# Reading a Helical Binder Against a MarR-Type Domain, One Edit at a Time

The target is a HTH marR-type domain-containing protein from an unclassified member of the Bacillota. MarR-family proteins are typically DNA-binding transcription regulators. The sequence used here may be one domain of the full protein.

Target sequence: MFHRFHTDKDTEVIHRFMHNFKPRPRQSDLRPSEIMVLMMISHFVDQNKSSPFPSQISKALNLSRPAITPILNQLEKMGYITRQFDPIDRRKTRIVIQDKAMEAFRANCNMYQKQIDLLKEQMQDDFVLLLELMEKANTLLSNQTKENTDEESI

The binder is a 67-residue helical minibinder.

Starting design: SQEEIDKAIGRYVFREILKILRSGDVSTLFEAFNNPKIRKAFMKAFDFAVKYLNKDDKKELEKFFSQ

Structure prediction before any mutation:
């Protein structure tokens, strides 16, 4: 019998909120390694204004060409990239990110948005107050650190 | 020396990046992909960190990409 270990009502309310406010399940079929490759390709395009060759991807990730080839093959099979012939040397292909990747990232961004939209719509001004009180609580909790310098200055 | 300090920082940064990559919660990566400034900062940290991989860290990197 858990007389002294029974969770009090304040703890229960907090735990239920945290449970109910869980992020929605991820809807993407991408693995973390595939996301990292797509991120590196996007970064390369931003820096160089051109899509990378597979050798440039392997170099940037500090991986061998055989290590990245299966990842690129799977991304192409799923429709997230294409291999396009390089206009200067048509024996080579450039790795081009497709719109499907942008759609997948948008769909998985802000994993709390469904819960936020619900609370905004149903609570209206009370939701604004909730956020203000949470921010006040965040400030107080962050000040609890062992390195609180305000007490040393008094 | 500065080279020894950079080596220590690089290995620390790499292990922190690898923790993010292995967490199974990829929301940080999705958000970084959609924000060019965050993507640049993340890839810059990664580019720095991979300069200082030891044999064990390199093996862990390869393991992550082989899964």
């Amino acid at each position: 019998m858990f007389h002294r270990f029974h969770t009090d009502k304040d703890t229960e309310v907090i735990h239920r909120f945290m449970h109910n406010f869980k992020p929605r399940p991820r809807q993407s079929d991408l693995r973390p390694s595939e996301i990292m490759v797509l991120m590196m390709i996007s970064h390369f395009v931003d820096q160089n204004k051109s899509s990378p060759f597979p050798s440039q991807i392997s170099k940037a990730l500090n991986l061998s060409r055989p290590a990245i080839t299966p990842i690129l093959n799977q991304l192409e099979k799923m429709g997230y990239i294409t291999r396009q012939f390089d206009p200067i040397d048509r024996r080579k292909t450039r790795i081009v990110i497709q719109d499907k990747a942008m759609e997948a990232f948008r769909a998985n961004c802000n994993m709390y948005q469904k819960q936020i939209d619900l609370l905004k719509e149903q609570m209206q001004d009370d939701f604004v107050l909730l956020l203000e009180l949470m921010e006040k609580a965040n400030t107080l909790l962050s000040n609890q650190t062992k390195e609180n310098t305000d007490e040393e200055s008094i | 020396s500065q080279e020894e300090i950079d080596k220590a920082i690089g290995r620390y940064v790499f292990r922190e990046i690898l923790k993010i990559l292995r967490s199974g919660d990829v929301s940080t990566l999705f958000e970084a992909f959609n924000n060019p400034k965050i993507r640049k900062a993340f890839m810059k940290a990664f580019d720095f960190a991979v300069k200082y991989l030891n044999k064990d860290d390199k093996k862990e990197l390869e393991k992550f990409f082989s899964q």

The site is mostly greasy. Target residues Ile35, Met36, Met39, Leu61, Leu63, Ile71 and Phe105 offer hydrophobic surface, while Asn62, Asn108 and Asp46 add polar and charged spots. The binder covers it with its second, third and fourth helices: Phe33 and Phe65 sit on the hydrophobic surface, Arg39 forms a salt bridge with the target's Asp46, and Lys58 hydrogen-bonds at Asn62.

Every structure and every effect on binding described here comes from a computer prediction, not from a laboratory measurement. Whether any of these designs binds is unknown.

Each variant is compared with the baseline, the best design so far.

## 1. p.Phe30Leu + p.Glu31Ala + p.Met43Val

Phe30 and Glu31 are on the binder's second helix, Met43 on its third. In the starting design Phe30 packs against the target's Ser28, Ile35, Phe105 and Asn108. Glu31 makes only marginal contact with Cys109, and Met43 covers Met36, Met39, Met40 and His43.

The variant scores above the baseline and becomes the new one, with all three edits carried forward. Leu30 gives up Ser28 but reaches Ala104, Ala31 rests on Asn108 and Cys109, and Val43 keeps all its contacts except Met36. One plausible factor is the loss of a charge at position 31 that had no partner, but the three edits arrive together and can't be ranked.

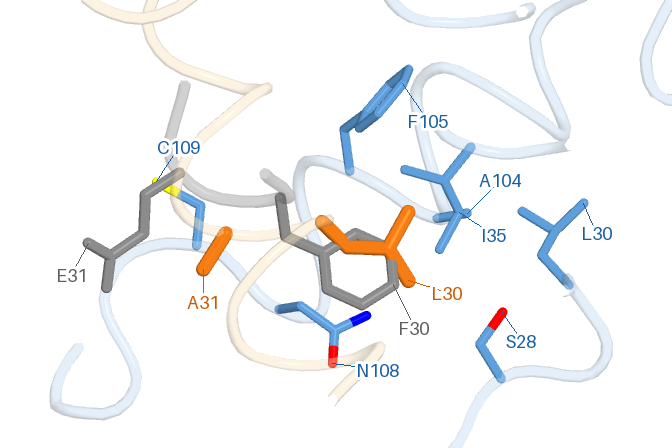
Close-up of p.Phe30Leu + p.Glu31Ala near target residues Ser28, Ile35, Phe105, Asn108 and Cys109, with old side chains in gray, new ones in orange and the target in blue. In every panel, a dashed line is a polar contact in that particular model; the text counts only contacts that most of the models share.

## 2. p.Val26Trp + p.Leu30Phe + p.Phe65Met

Val26, at the start of helix 2, touches the target's Pro32 and Ile35. Leu30 packs on Ile35, Ala104, Phe105 and Asn108. Phe65, on helix 4, covers Ser33, Met36, Val37, Leu61, Leu63 and Ile71.

This combination scores far below the baseline, which stays as it was. Trp26 adds contacts with Arg26 and Arg31, and Phe30 recovers Ser28 while losing Ala104. Met65 keeps only Ser33, Leu63 and Ile71. The shrunken footprint at position 65 may contribute, though this variant alone can't apportion the loss.

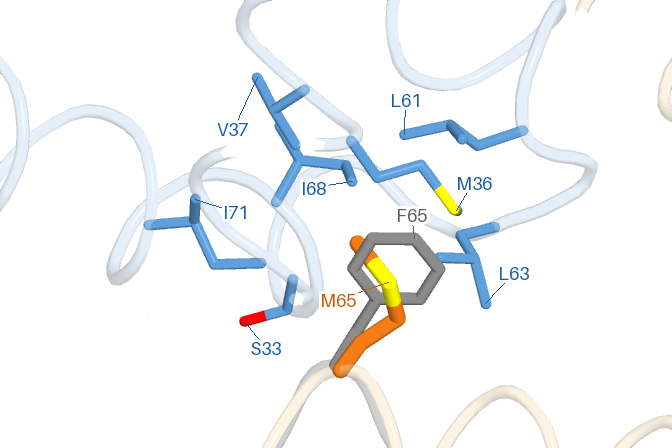
Close-up of p.Phe65Met, with target residues including Ser33, Met36, Val37, Leu61, Leu63 and Ile71.

## 3. p.Ala32Ile

Ala32 lies on helix 2 and has no steady contact with the target. Isoleucine puts a larger, branched side chain in its place.

The variant scores below the baseline, and Ala32 is kept. Ile32 does reach the target's Met39, but Leu30 loses Ala104 and Arg39 loses Ser42. The added bulk probably disturbs neighbors that were already well placed.

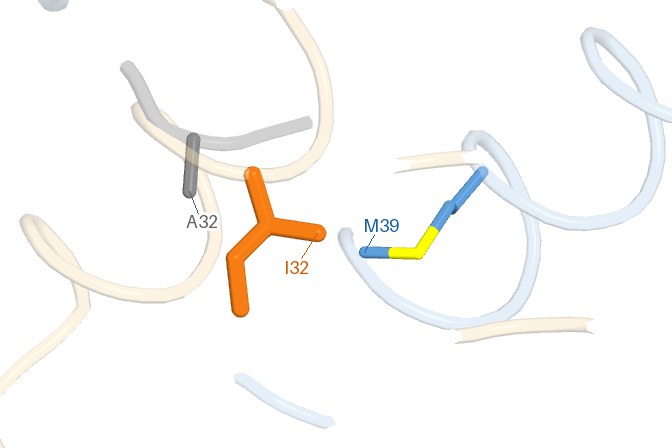
Close-up of p.Ala32Ile beside the target's Met39.

## 4. p.Val26Trp

Here the tryptophan edit stands alone. Val26 packs on the target's Pro32 and Ile35 in the baseline.

On its own the edit scores below the baseline, so Val26 remains. Trp26 holds Pro32 but not Ile35. Nearby, Leu29 drops both of those residues and Ser27 loses its hydrogen bond to Asn108. Tryptophan is likely too large to fit here without shifting its neighbors.

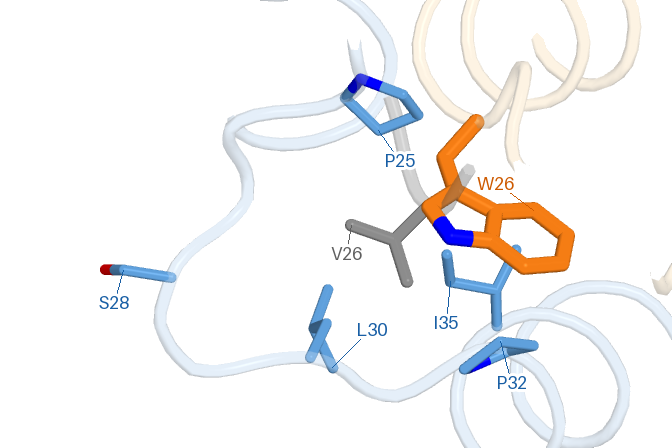
Close-up of p.Val26Trp, with target residues Pro25, Ser28, Leu30, Pro32 and Ile35.

## 5. p.Leu30Gly + p.Val50Glu + p.Leu61Phe

Three positions change at once. Leu30 packs on the target's Ile35, Ala104, Phe105 and Asn108; Val50, on helix 3, on Asn62; and Leu61, on helix 4, on Leu63.

The result is far below the baseline, which is unchanged. The model no longer places this binder reliably, so no new contacts can be read. Glycine has no side chain to fill the space leucine occupied, which may be part of the problem, but the shares of the three edits remain unknown.

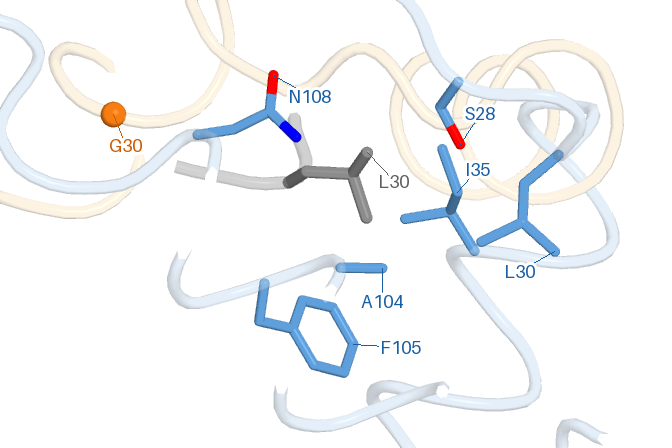
Close-up of p.Leu30Gly, laid onto the earlier design's pose, with target residues Ser28, Leu30, Ile35, Ala104, Phe105 and Asn108.

## 6. p.Phe33Met

Phe33 is in the middle of helix 2, where it packs on the target's Ile35, Met39 and Phe105. Methionine is also hydrophobic, but thinner and not aromatic.

The variant falls below the baseline, and Phe33 stays. Met33 keeps Met39 and Phe105 but loses Ile35. Ser27's hydrogen bond to Asn108 and Leu30's contact with Ala104 go too. The broad aromatic ring seems to cover this greasy surface better.

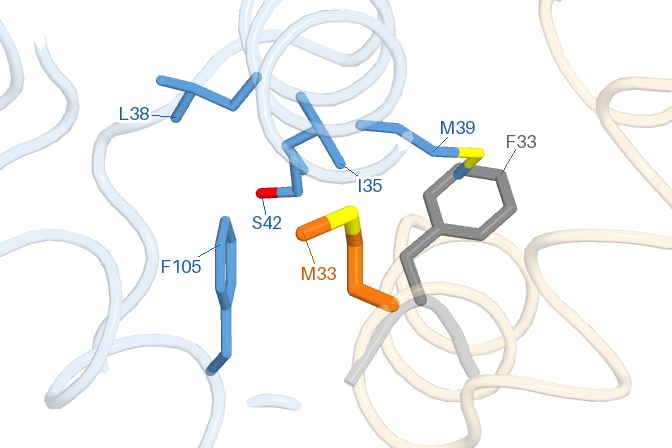
Close-up of p.Phe33Met, with target residues Ile35, Leu38, Met39, Ser42 and Phe105.

## 7. p.Ser27Lys + p.Ala31Asp + p.Phe46Tyr

Ser27's side chain hydrogen-bonds to Asn108 and to the backbone of Arg26, both on the target. Ala31 packs on Asn108 and Cys109. Phe46, on helix 3, packs on Met36, Met40 and Leu61.

Together these edits score below the baseline, and none is carried forward. Lys27 gives up its old contacts for Met111. Asp31 forms a salt bridge with the target's Arg26, yet leaves Asn108 and Cys109. Tyr46 keeps all of its packing and adds a hydrogen bond to the backbone of Leu61. The new polar contacts evidently don't make up for the whole change, and the trio doesn't show which edit costs most.

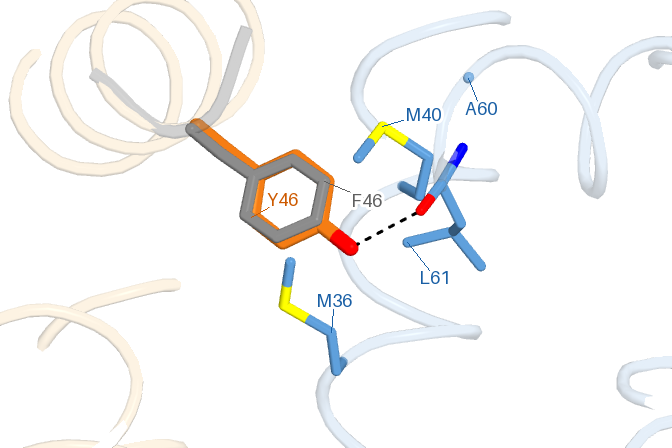
Close-up of p.Phe46Tyr, with target residues Met36, Met40, Ala60 and Leu61.

## 8. p.Val50Leu

Val50 packs on the target's Asn62 from helix 3. Leucine is slightly larger and just as hydrophobic.

The two designs score about level, and the baseline keeps Val50. Leu50 makes the same contact with Asn62, as one might expect from so similar a side chain.

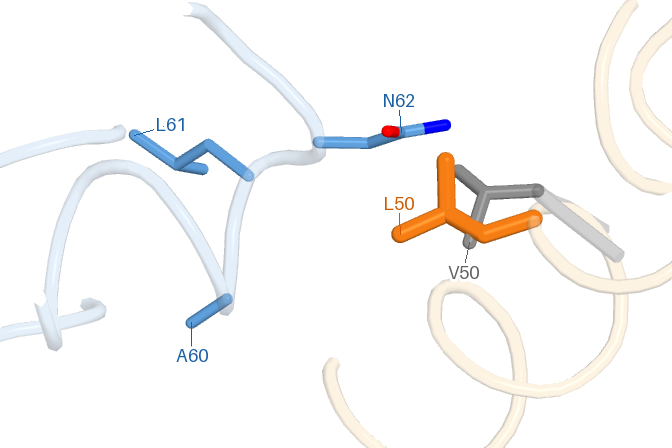
Close-up of p.Val50Leu, with target residues Ala60, Leu61 and Asn62.

## 9. p.Arg22Glu

Arg22 is on helix 1 and has no steady contact with the target. The edit reverses its charge.

The score hardly moves, and Arg22 is retained. Glu22 makes no steady contact either, so the charge at this position probably has little to act on.

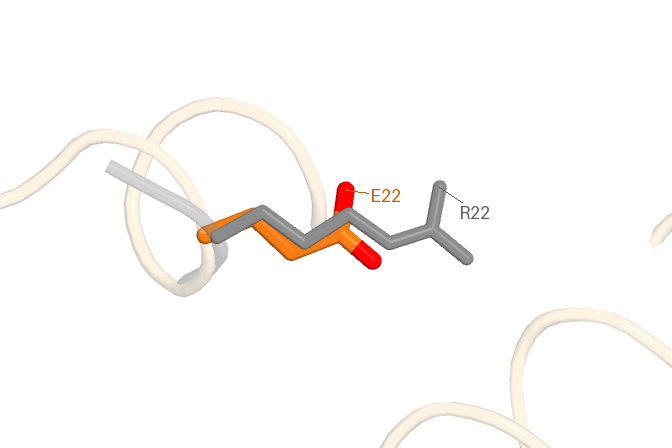
Close-up of p.Arg22Glu, where no target residue is close enough to be drawn.

## 10. p.Ala31Leu

Ala31 rests on the target's Asn108 and Cys109. Leucine keeps the position hydrophobic but makes it much larger.

This variant matches the baseline, and Ala31 stays. Leu31 holds the same two residues, while Ser27, Leu30 and Asn34 each lose a contact nearby. The extra hydrophobic surface may offset those losses.

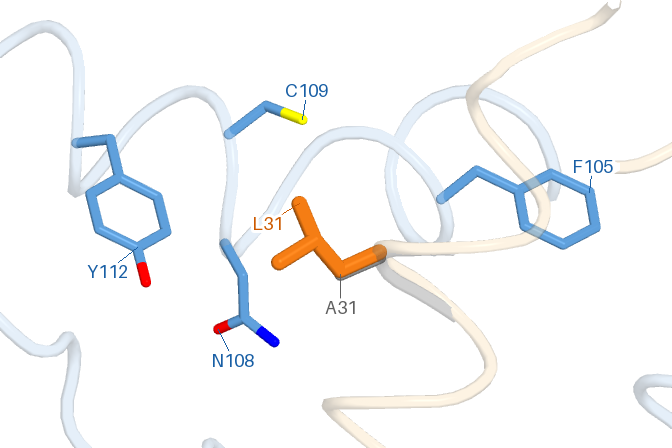
Close-up of p.Ala31Leu, with target residues Phe105, Asn108, Cys109 and Tyr112.

## 11. p.Phe46Tyr

The tyrosine edit now appears alone. Phe46 packs on the target's Met36, Met40 and Leu61.

It scores above the baseline, and Tyr46 is carried forward. The new side chain keeps Met36 and Leu61, loses Met40, and hydrogen-bonds to the backbone of Leu61. Tyrosine probably helps by keeping an aromatic ring while adding a polar group. The drop seen with the earlier trio therefore more likely lies with Lys27, Asp31 or the two together.

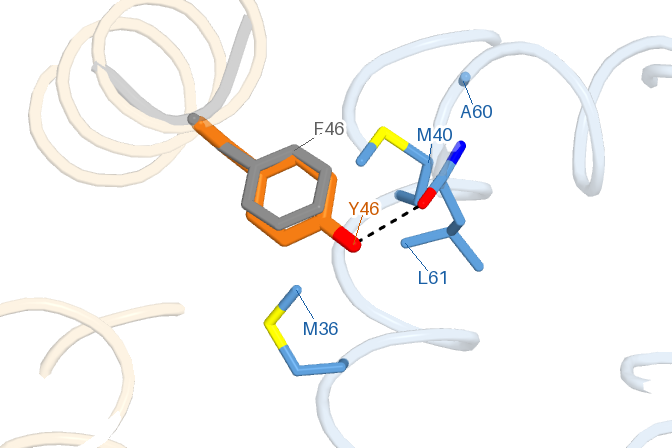
Close-up of p.Phe46Tyr as a single edit, with target residues Met36, Met40, Ala60 and Leu61.

## 12. p.Phe65Met

In the new baseline Phe65 packs on the target's Ser33, Met36, Leu61, Leu63 and Ile71.

Methionine here scores below the baseline, and Phe65 stays. Met65 loses Met36 and Leu61, while Phe33 and Phe42 also let go of Met36. As at position 33, the wide ring appears to cover more of the hydrophobic surface than a slim chain does.

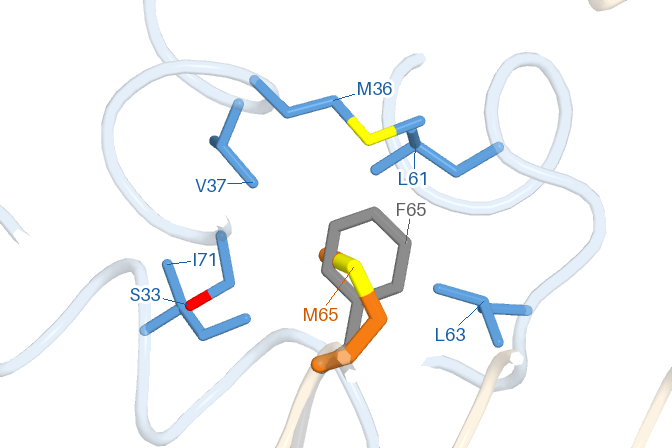
Close-up of p.Phe65Met as a single edit, with target residues Ser33, Met36, Val37, Leu61, Leu63 and Ile71.

## 13. p.Leu29Met + p.Phe33Asp + p.Val43Gln

Leu29 packs on the target's Pro32 and Ile35. Phe33 covers Ile35, Met36, Met39 and Phe105, and Val43 touches Met39, Met40 and His43.

The variant scores far below the baseline, which doesn't change. Its predicted placement is too uncertain to yield contacts. A negative charge at position 33 would face a hydrophobic surface and is a likely contributor, but the edits weren't separated.

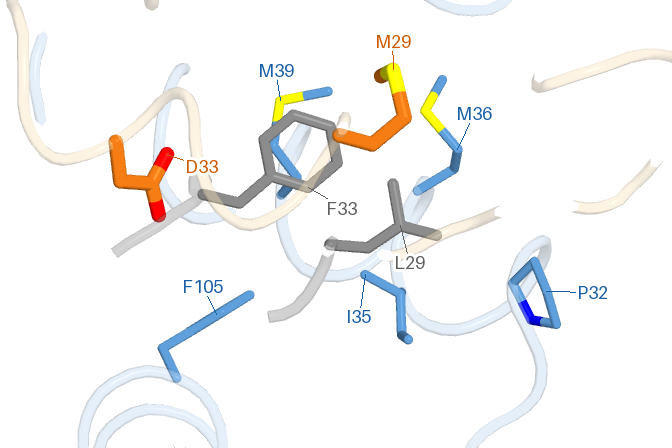
Close-up of p.Leu29Met + p.Phe33Asp, laid onto the earlier design's pose, with target residues Pro32, Ile35, Met36, Met39 and Phe105.

## 14. p.Phe33Met

This edit returns, now in a binder that carries Tyr46. Phe33 packs on the target's Ile35, Met36, Met39 and Phe105.

Once more it scores below the baseline, so Phe33 is kept. Met33 gains Leu38 but loses Ile35 and Met36. The loss of Ile35 is common to both backgrounds and again fits a need for the broader ring.

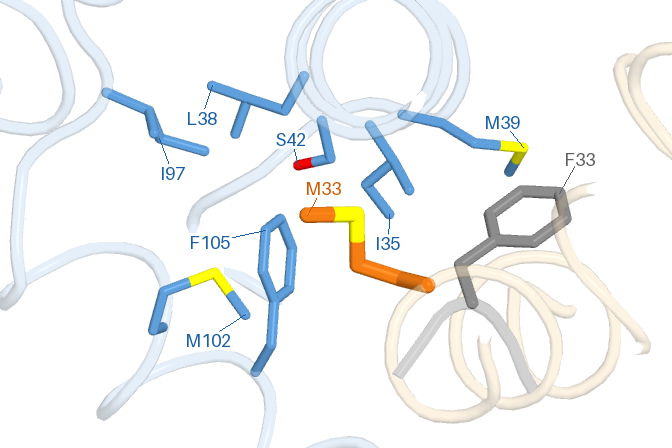
Close-up of p.Phe33Met in the Tyr46 background, with target residues Ile35, Leu38, Met39, Ser42, Ile97, Met102 and Phe105.

## 15. p.Val26Trp

Tryptophan at position 26 is also repeated beside Tyr46. Val26 still packs on the target's Pro32 and Ile35.

The score is below the baseline, and Val26 remains. This time Trp26 keeps both residues and adds Arg26 and Ser28, so its own contacts don't explain the drop. Elsewhere Leu30 loses Ala104 and Asn34 loses Arg106, which would fit a side chain too bulky for its surroundings.

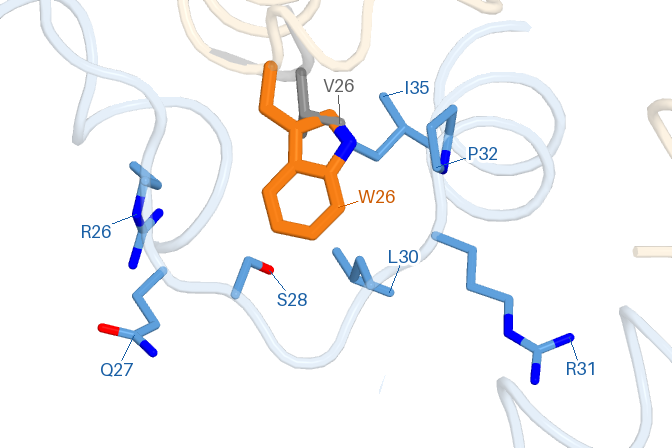
Close-up of p.Val26Trp in the Tyr46 background, with target residues Arg26, Gln27, Ser28, Leu30, Arg31, Pro32 and Ile35.

## 16. p.Leu30Phe

This edit restores the starting design's residue at position 30 alone. Leu30 packs on the target's Ile35, Ala104, Phe105 and Asn108.

It scores below the baseline, and Leu30 stays. Phe30 keeps all four contacts and adds Ser28 and Leu30 of the target, so contact at this position isn't the explanation. Ala31 loses Asn108 and Phe33 loses Phe105, perhaps because the larger ring crowds them.

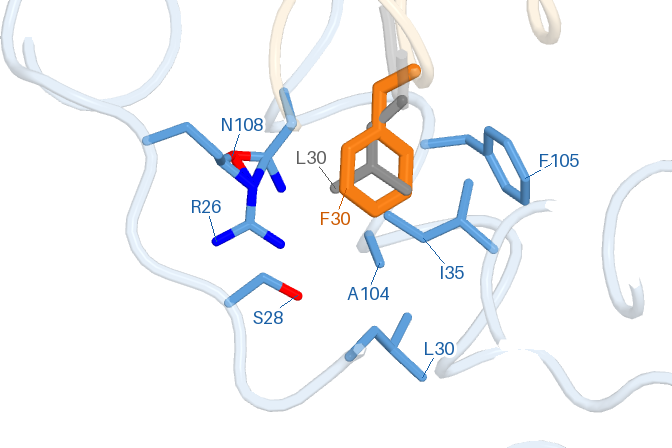
Close-up of p.Leu30Phe, with target residues Arg26, Ser28, Leu30, Ile35, Ala104, Phe105 and Asn108.

## 17. p.Lys58Asn

Lys58 is on helix 4, where its side chain hydrogen-bonds to the backbone of the target's Asn62. Asparagine is polar too, but shorter and uncharged.

The variant scores far below the baseline, and Lys58 is kept. The model no longer settles on a reliable placement, so any replacement contact is unknown. Asparagine may simply be too short to reach what lysine reaches.

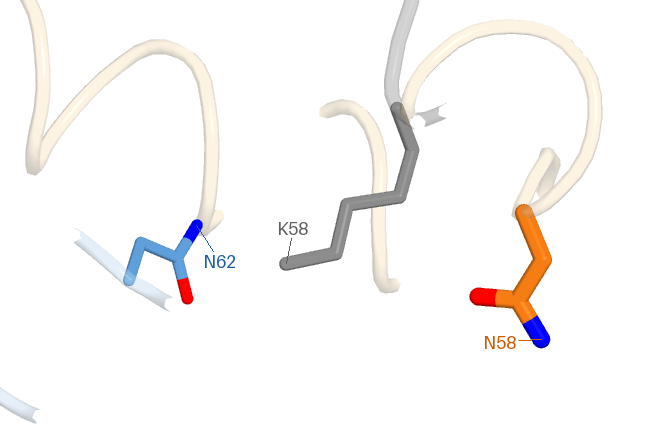
Close-up of p.Lys58Asn, laid onto the earlier design's pose, with the target's Asn62.

## The best design

The best design overall carries p.Phe30Leu + p.Glu31Ala + p.Met43Val + p.Phe46Tyr. It scores far above the starting design, and its predicted interface is confident.

Final design: SQEEIDKAIGRYVFREILKILRSGDVSTLLAAFNNPKIRKAFVKAYDFAVKYLNKDDKKELEKFFSQ

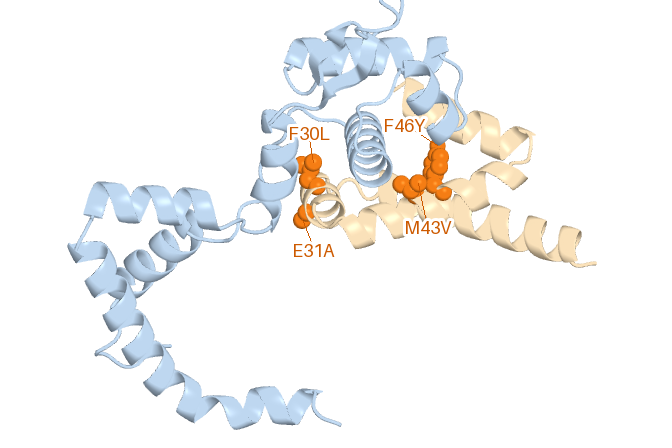
The whole final complex, with the target in pale blue, the binder in pale orange and the side chains that differ from the start as orange spheres.

## What this target wants from a binder

The predictions favor a hydrophobic core with well-matched shapes. Positions 33 and 65 want phenylalanine: methionine scores lower at both, whether alone or, at 65, also in a combination. Position 46 favors tyrosine, which pairs aromatic packing with a hydrogen bond to the backbone of the target's Leu61.

Size matters along helix 2. Position 26 favors valine over tryptophan, position 30 leucine over phenylalanine, and position 32 alanine over isoleucine. Larger side chains here can gain contacts and still score worse, so counting contacts is a poor guide. Position 31 accepts alanine or leucine equally.

On helix 4, Lys58 looks essential among the residues tried, and its bond at Asn62 is worth protecting. Position 50 takes valine or leucine, and position 22 tolerates either charge.

Other lessons are less certain. Aspartate at 33, glycine at 30 and glutamate at 50 appear only in combinations that fail badly, and Lys27 and Asp31 only in a weaker trio. Avoiding charges or gaps against the greasy surface is sensible, but their separate costs are unknown. Val43 arrived in a favorable trio, so its own contribution is also open. Arg39's salt bridge with the target's Asp46 is present in both the starting and final designs, but no variant tests it.